Substitutions in a minibinder against a DUF2804 domain-containing protein

The target is a DUF2804 domain-containing protein from Actinomycetes.

Target sequence: MGSAHGGRWPRRVRWNWGAASGRTDGHTVGLQLGGEWTRGTGATENALCVDGRLTKIGRELVWDFAPDDPMAPWTVHDGGAGQVDLRFTPFHVRRVRTDVGLIGNRTDQCFGHYAGTVRGDGGRPVAVDGLLGWAENVRMRW

Starting binder sequence: MTLEEAVDILSKIGKALEEKEGDSIEDILENALGFSYDEVEEAGEEVQKYMLYLEENPDEEDYDEQLDELMQAFMVYIFVLFNR

Predicted structure:
């Protein structure tokens, strides 16, 4: 039953992806942030890098954003696990709209700054104060 | 290094990553292109510095085009950082 299996919605998928790198709170910090459903699709695993030390993010990340207003602030967090609690403030958006026959791609890629708190393997929280990066919302249908 | 050199380095890496799917980052950087990780880090820092300048100077000529190009280079840099 195709409509009963429409929950797969193989004709519609969404994902989020964000990343950043720079210096903050006396540390060099890197962020690689995605959603669970992007695992195994070519995206790397979610991770933090603090002063060269890589820590995997073991929990699914939760993204909160306004699809109709991508320039509004976003949040991304790990559901209270204490590794990631960030707000992303856009300053620029690049919008990609592509239609080839029945296939549509709608991507809002925002450039901006992450702020909040991350925690590496050392257990000590690191304040993230305006780390340059991007956050995107991709919607594909076919 | 100059911004032009930084963008050139990161652009070459990005192209090689697309063309040599399956090759390690180390092979692409050292054996195919001749770049060190230190050069990639310097390039990423130079790109980031100018992106921050553009954020504060939105009236800069070709602002959108420059920012889009620099961000693509910066994304390559981030990829190298997390996949070495």
């Amino acid at each position: 039953m195709g409509s009963a299996h429409g929950g797969r919605w193989p004709r519609r998928v969404r994902w989020n992806w964000g990343a950043a790198s720079g210096r903050t709170d006396g540390h060099t910090v890197g962020l690689q942030l995605g959603g669970e459903w992007t695992r195994g699709t070519g995206a790397t695993e979610n991770a933090l890098c603090v002063d060269g030390r890589l820590t995997k993010i073991g929990r699914e990340l939760v993204w909160d954003f306004a699809p109709d207003d991508p320039m509004a602030p976003w949040t991304v967090h790990d559901g209270g696990a204490g590794q990631v609690d960030l707000r992303f403030t856009p300053f620029h958006v690049r919008r990609v709209r592509t239609d080839v026959g029945l296939i549509g791609n709608r991507t809002d890629q925002c450039f901006g700054h992450y702020a909040g708190t991350v925690r590496g393997d050392g257990g000590r929280p690191v304040a993230v104060d305006g780390l340059l990066g991007w956050a995107e919302n991709v919607r594909m249908r076919w | 290094m100059t911004l032009e050199e930084a963008v050139d380095i990161l652009s070459k890496i990005g192209k090689a990553l697309e063309e040599k799917e399956g090759d390690s980052i180390e092979d692409i950087l050292e054996n195919a292109l001749g770049f060190s990780y230190d050069e990639v880090e310097e390039a990423g820092e130079e790109v980031q510095k100018y992106m921050l300048y553009l954020e504060e100077n939105p009236d800069e000529e070709d602002y959108d085009e420059q920012l889009d190009e620099l961000m693509q280079a910066f994304m390559v840099y981030i990829f190298v950082l997390f996949n070495r």

All structures and effects described here are computed predictions, not measurements, and real binding may differ.

The first design changes L to F at binder position 52, in helix 3, where the leucine rests against the target's L132. The substitution is expected to hurt. The phenylalanine keeps that contact and also reaches the target's H113, but its rigid ring may fit less comfortably. The starting design remains the current lead.

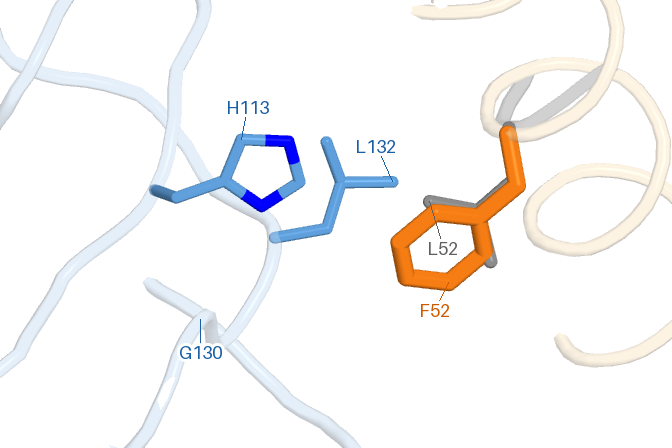
L to F at position 52, with the old side chain in gray, the new one in orange and target residues H113, G130 and L132 in blue. In every panel, a dashed line is a polar contact in that particular model; a bond that most other predictions lack is treated as absent in the text.

Next comes F to Y at position 74, in helix 4, where the phenylalanine only grazes target residues S21, L132 and W134. Predicted stability hardly changes, and the substitution is not kept. The tyrosine hydrogen bonds to the backbone of S21 and meets the target's F111 and L132. Neighboring binder residues both gain and lose contacts, which may cancel any benefit.

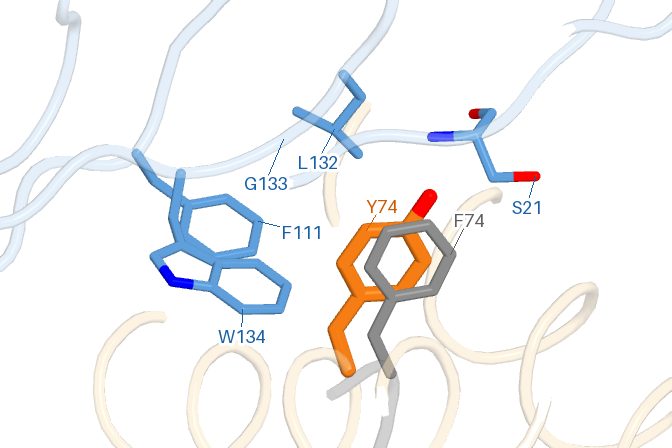
F to Y at position 74, with target residues S21, F111, L132 and W134.

The binder's L67, in helix 4, lies against the target's H92 and F111. Changing L to W at position 67 is predicted to destabilize the complex severely. No reliable bound arrangement emerges, so the new contacts are unknown, though tryptophan may simply be too large here.

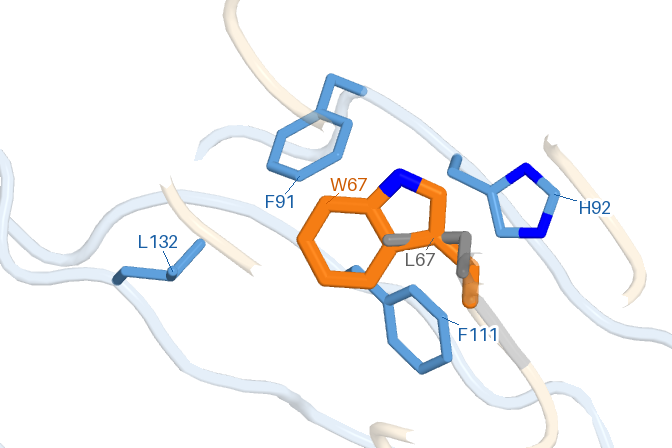
L to W at position 67, with target residues F91, H92, F111 and L132.

Further along helix 4, the binder's methionine touches the target's W17 and W134. M to Q at position 75 is expected to help, and this design becomes the current lead. The glutamine retains only the W134 contact, so contacts alone do not explain the gain. An amide of similar length may better suit a spot that is partly exposed to water.

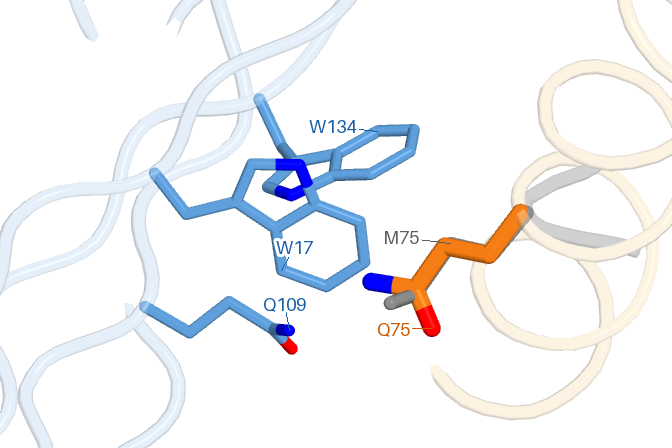
M to Q at position 75, with target residues W17, Q109 and W134.

In helix 3, the binder's E55 leans on the target's F91 and H113 and hydrogen bonds to the histidine. E to D at position 55 is expected to hurt badly. Aspartate keeps the charge, the hydrogen bond and the F91 contact, but no longer lies snugly against H113. Being one carbon shorter, it probably covers this aromatic patch less well.

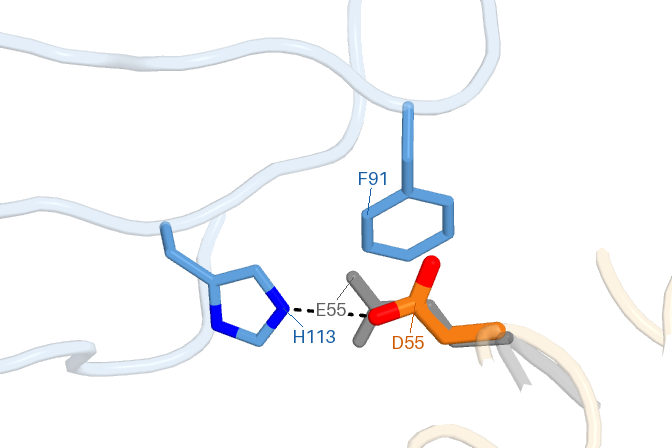
E to D at position 55, with target residues F91 and H113.

Another design trims the same glutamate, with its F91 and H113 contacts, by changing E to A at position 55. The prediction is a strongly destabilized complex. Alanine touches only the target's F91, and a lone methyl group likely offers too little to replace what is lost at H113.

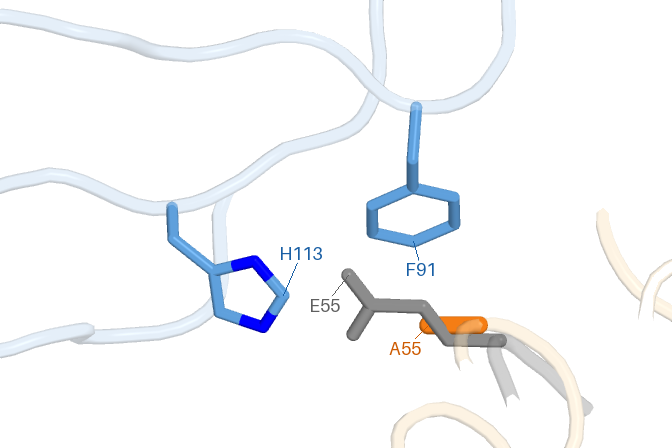
E to A at position 55, with target residues F91 and H113.

In the current lead, the binder's L67 contacts target residues F91, H92 and F111. L to Q at position 67 is predicted to destabilize the complex. Of these partners, glutamine keeps only F111. Taken with the tryptophan result, this suggests that the aromatic cluster prefers a hydrophobic side chain of moderate size.

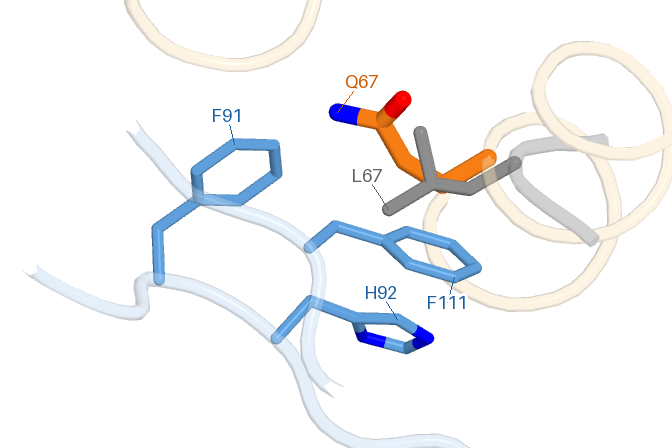
L to Q at position 67, with target residues F91, H92 and F111.

E to K at position 55 reverses the charge of the residue that meets the target's F91 and H113. A large loss of stability is predicted. Lysine nevertheless touches both residues and hydrogen bonds to H113, so the contacts do not account for the result. Positive charge may be unwelcome on this arginine-rich target.

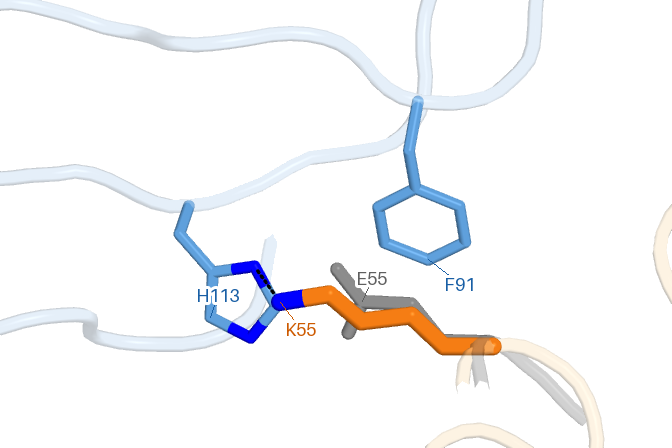
E to K at position 55, with target residues F91 and H113.

The binder's Q75 sits against the target's W134. Changing Q to A at position 75 is expected to hurt considerably. Alanine still touches W134 but presumably covers much less of the ring, and the binder's L67 also slips away from the target's F91.

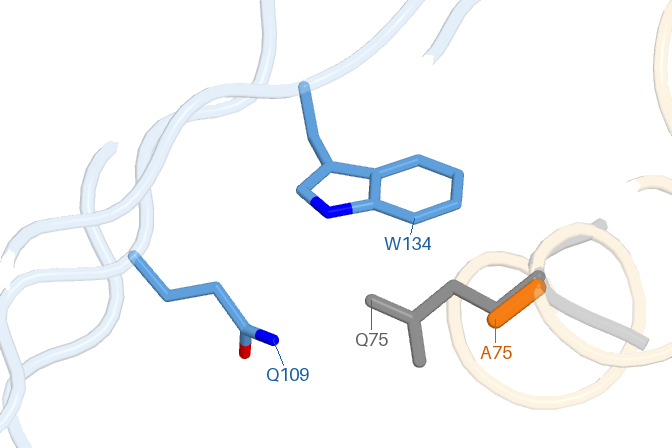
Q to A at position 75, with target residues Q109 and W134.

With E to S at position 55, a small hydroxyl side chain replaces the glutamate that spans the target's F91 and H113. This is predicted to destabilize the complex sharply. Like alanine, serine reaches only F91, and it probably leaves too much of the patch uncovered.

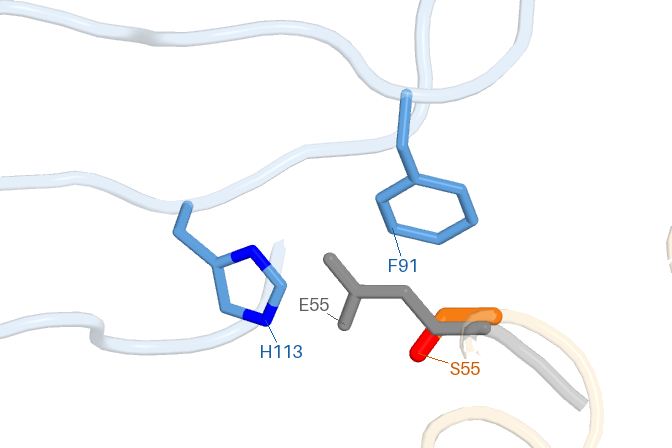
E to S at position 55, with target residues F91 and H113.

The binder's Q48, in helix 3, hydrogen bonds to the backbone of the target's S21. Q to A at position 48 is expected to make little difference, and the current lead stands. The bond disappears and alanine just brushes the target's L132. Hydrogen bonds often contribute little when water can take their place, which may be the case here.

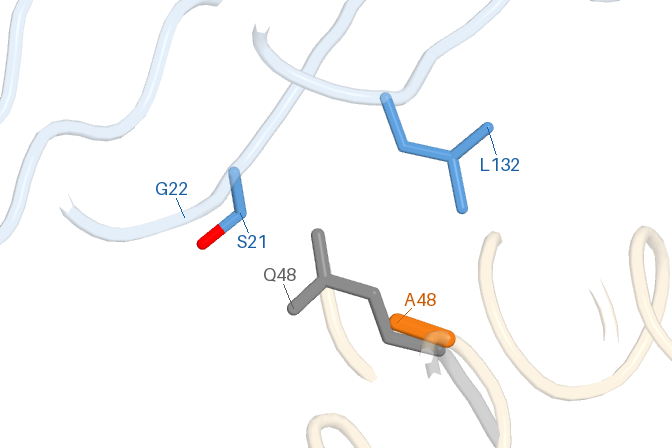
Q to A at position 48, with target residues S21, G22 and L132.

Q to F at position 75 puts an aromatic ring where glutamine meets the target's W134. The complex is predicted to be much less stable. Phenylalanine touches both W17 and W134 of the target, as methionine did, yet both fare worse than glutamine. Extra hydrophobic contact does not seem to pay here, and the stiff ring may crowd the tryptophans.

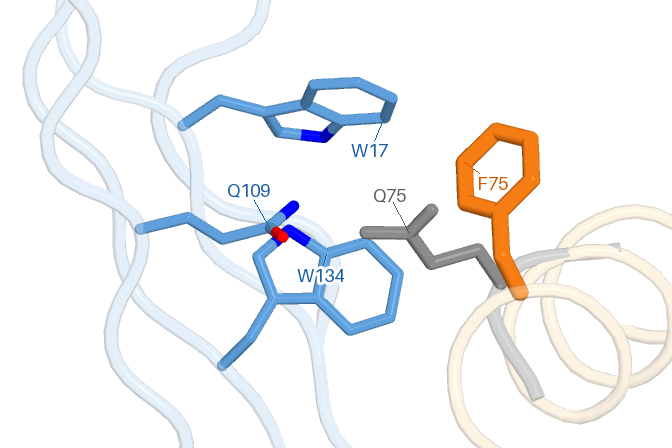
Q to F at position 75, with target residues W17, Q109 and W134.

The next design has E to R at position 55, again replacing the partner of the target's F91 and H113. It is expected to hurt greatly. Arginine touches both without forming the hydrogen bond, and the binder's L67 loses the target's F111. As with lysine, a long, positively charged side chain appears poorly suited.

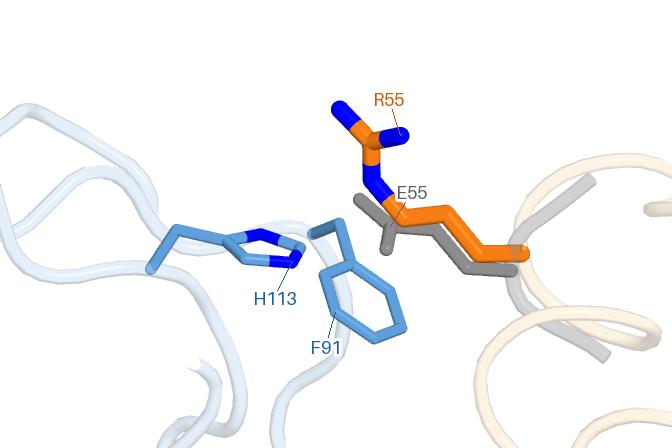
E to R at position 55, with target residues F91 and H113.

The binder's F74 makes only glancing contact with target residues S21, L132, G133 and W134. F to Q at position 74 is predicted to stabilize the complex substantially, and this design, which also carries Q75, becomes the current lead. The glutamine hydrogen bonds to S21 and settles against W134. Earlier in the helix, the binder's Y63 now meets the target's H92, while the binder's D64 hydrogen bonds to H92 and touches the target's R94. Tyrosine also bonded to S21 without benefit, so the gain may depend on a slimmer, flexible side chain that lets the helix seat better.

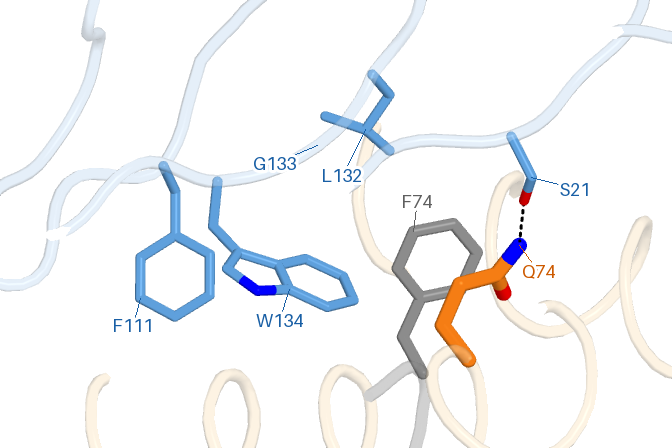
F to Q at position 74, with target residues S21, L132, G133 and W134.

In helix 4, the binder's D68 forms a salt bridge with the target's R94. D to H at position 68 is expected neither to help nor to hurt appreciably, and is not carried forward. Histidine stays against R94 without the salt bridge, but the binder's D64 forms one instead, which likely compensates.

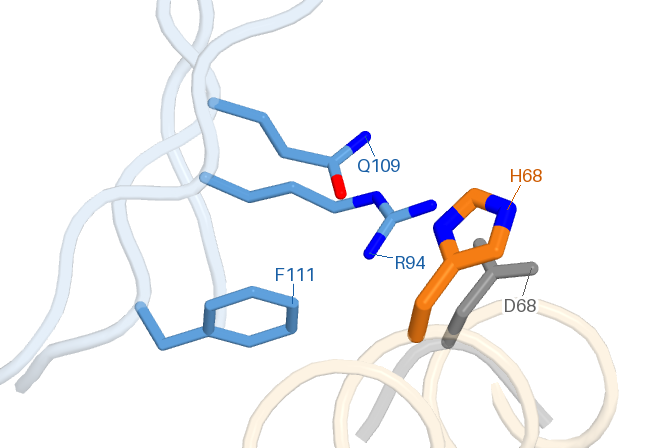
D to H at position 68, with target residues R94, Q109 and F111.

Near the end of helix 4, the binder's F82 nestles among target residues G30, L31, Q32, A47, L48, C49 and L54. F to M at position 82 leaves predicted stability about the same, so phenylalanine stays. Methionine reaches all the same residues, suggesting that this pocket accepts hydrophobic bulk with or without a ring.

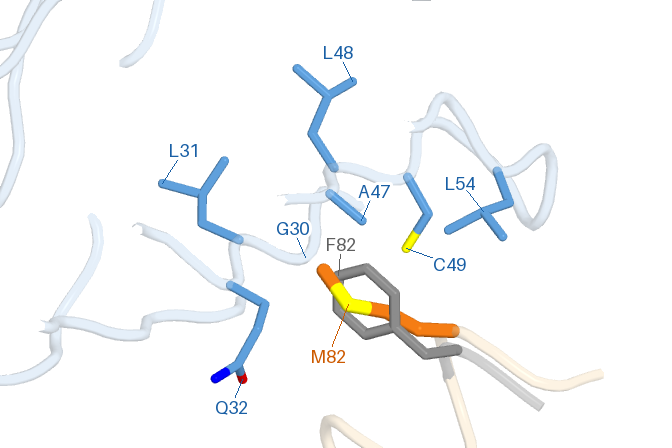
F to M at position 82, with target residues G30, L31, Q32, A47, L48, C49 and L54.

E to V at position 55 places a branched hydrophobic residue where glutamate touches the target's F91 and bonds to H113. The expected effect is roughly neutral, and the current lead is unchanged. Valine gives up H113 and contacts the target's F91, H92 and F111, while nearby binder residues shift their contacts. Hydrophobic packing may thus stand in for the hydrogen bond. However, valine is the only replacement here tested alongside Q74, which could also contribute to the tolerance.

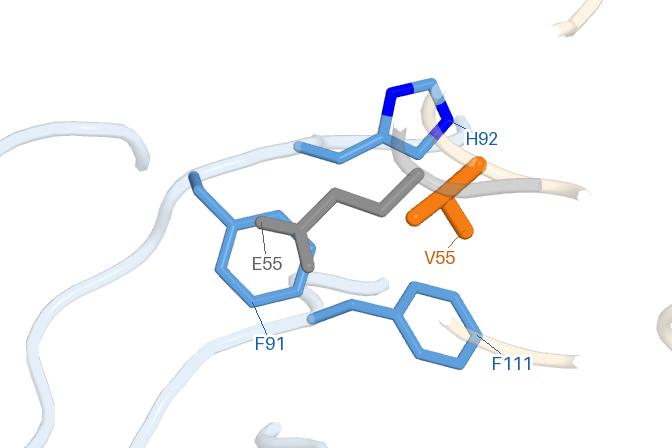
E to V at position 55, with the old binder laid onto the new pose and target residues F91, H92 and F111.

The best design overall combines M to Q at position 75 with F to Q at position 74. It is predicted to form a much more stable complex than the starting design, and its interface is modelled with confidence.

Final binder sequence: MTLEEAVDILSKIGKALEEKEGDSIEDILENALGFSYDEVEEAGEEVQKYMLYLEENPDEEDYDEQLDELMQAQQVYIFVLFNR

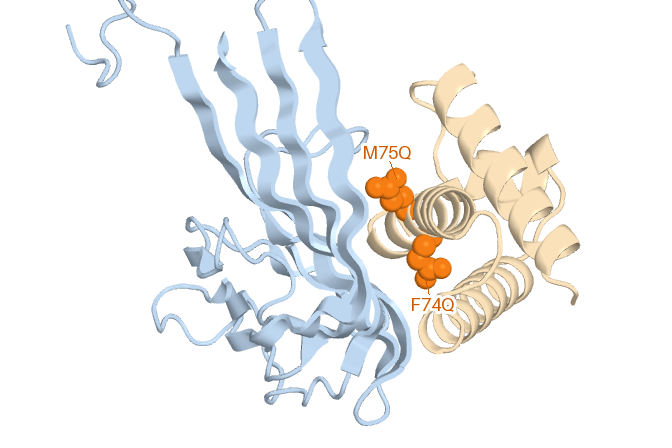
The whole final complex, with the target in pale blue, the binder in pale orange and the side chains that differ from the start as orange spheres.

Against this target's strands, the predictions favor an interface carried by helix 4 with support from helix 3. Glutamine is preferred at binder positions 74 and 75, beside the target's S21 and W134. Aromatic rings do worse at both, as do alanine and methionine at 75. Position 67 favors leucine against the target's H92 and F111, rather than tryptophan or glutamine, and position 52 favors leucine over phenylalanine. Position 55 favors glutamate against the target's F91 and H113, with valine tolerated in the final background; alanine, serine, aspartate and positive charges are best avoided.

Position 82 accepts either phenylalanine or methionine in its pocket. The hydrogen bond from binder Q48 appears dispensable, as does the salt bridge from D68 when D64 can take over. Binder residues M51, M71 and I78 also make hydrophobic contacts, though their importance is untested. Overall, the predictions favor side chains whose size and polarity match their site over those that simply touch more of the target.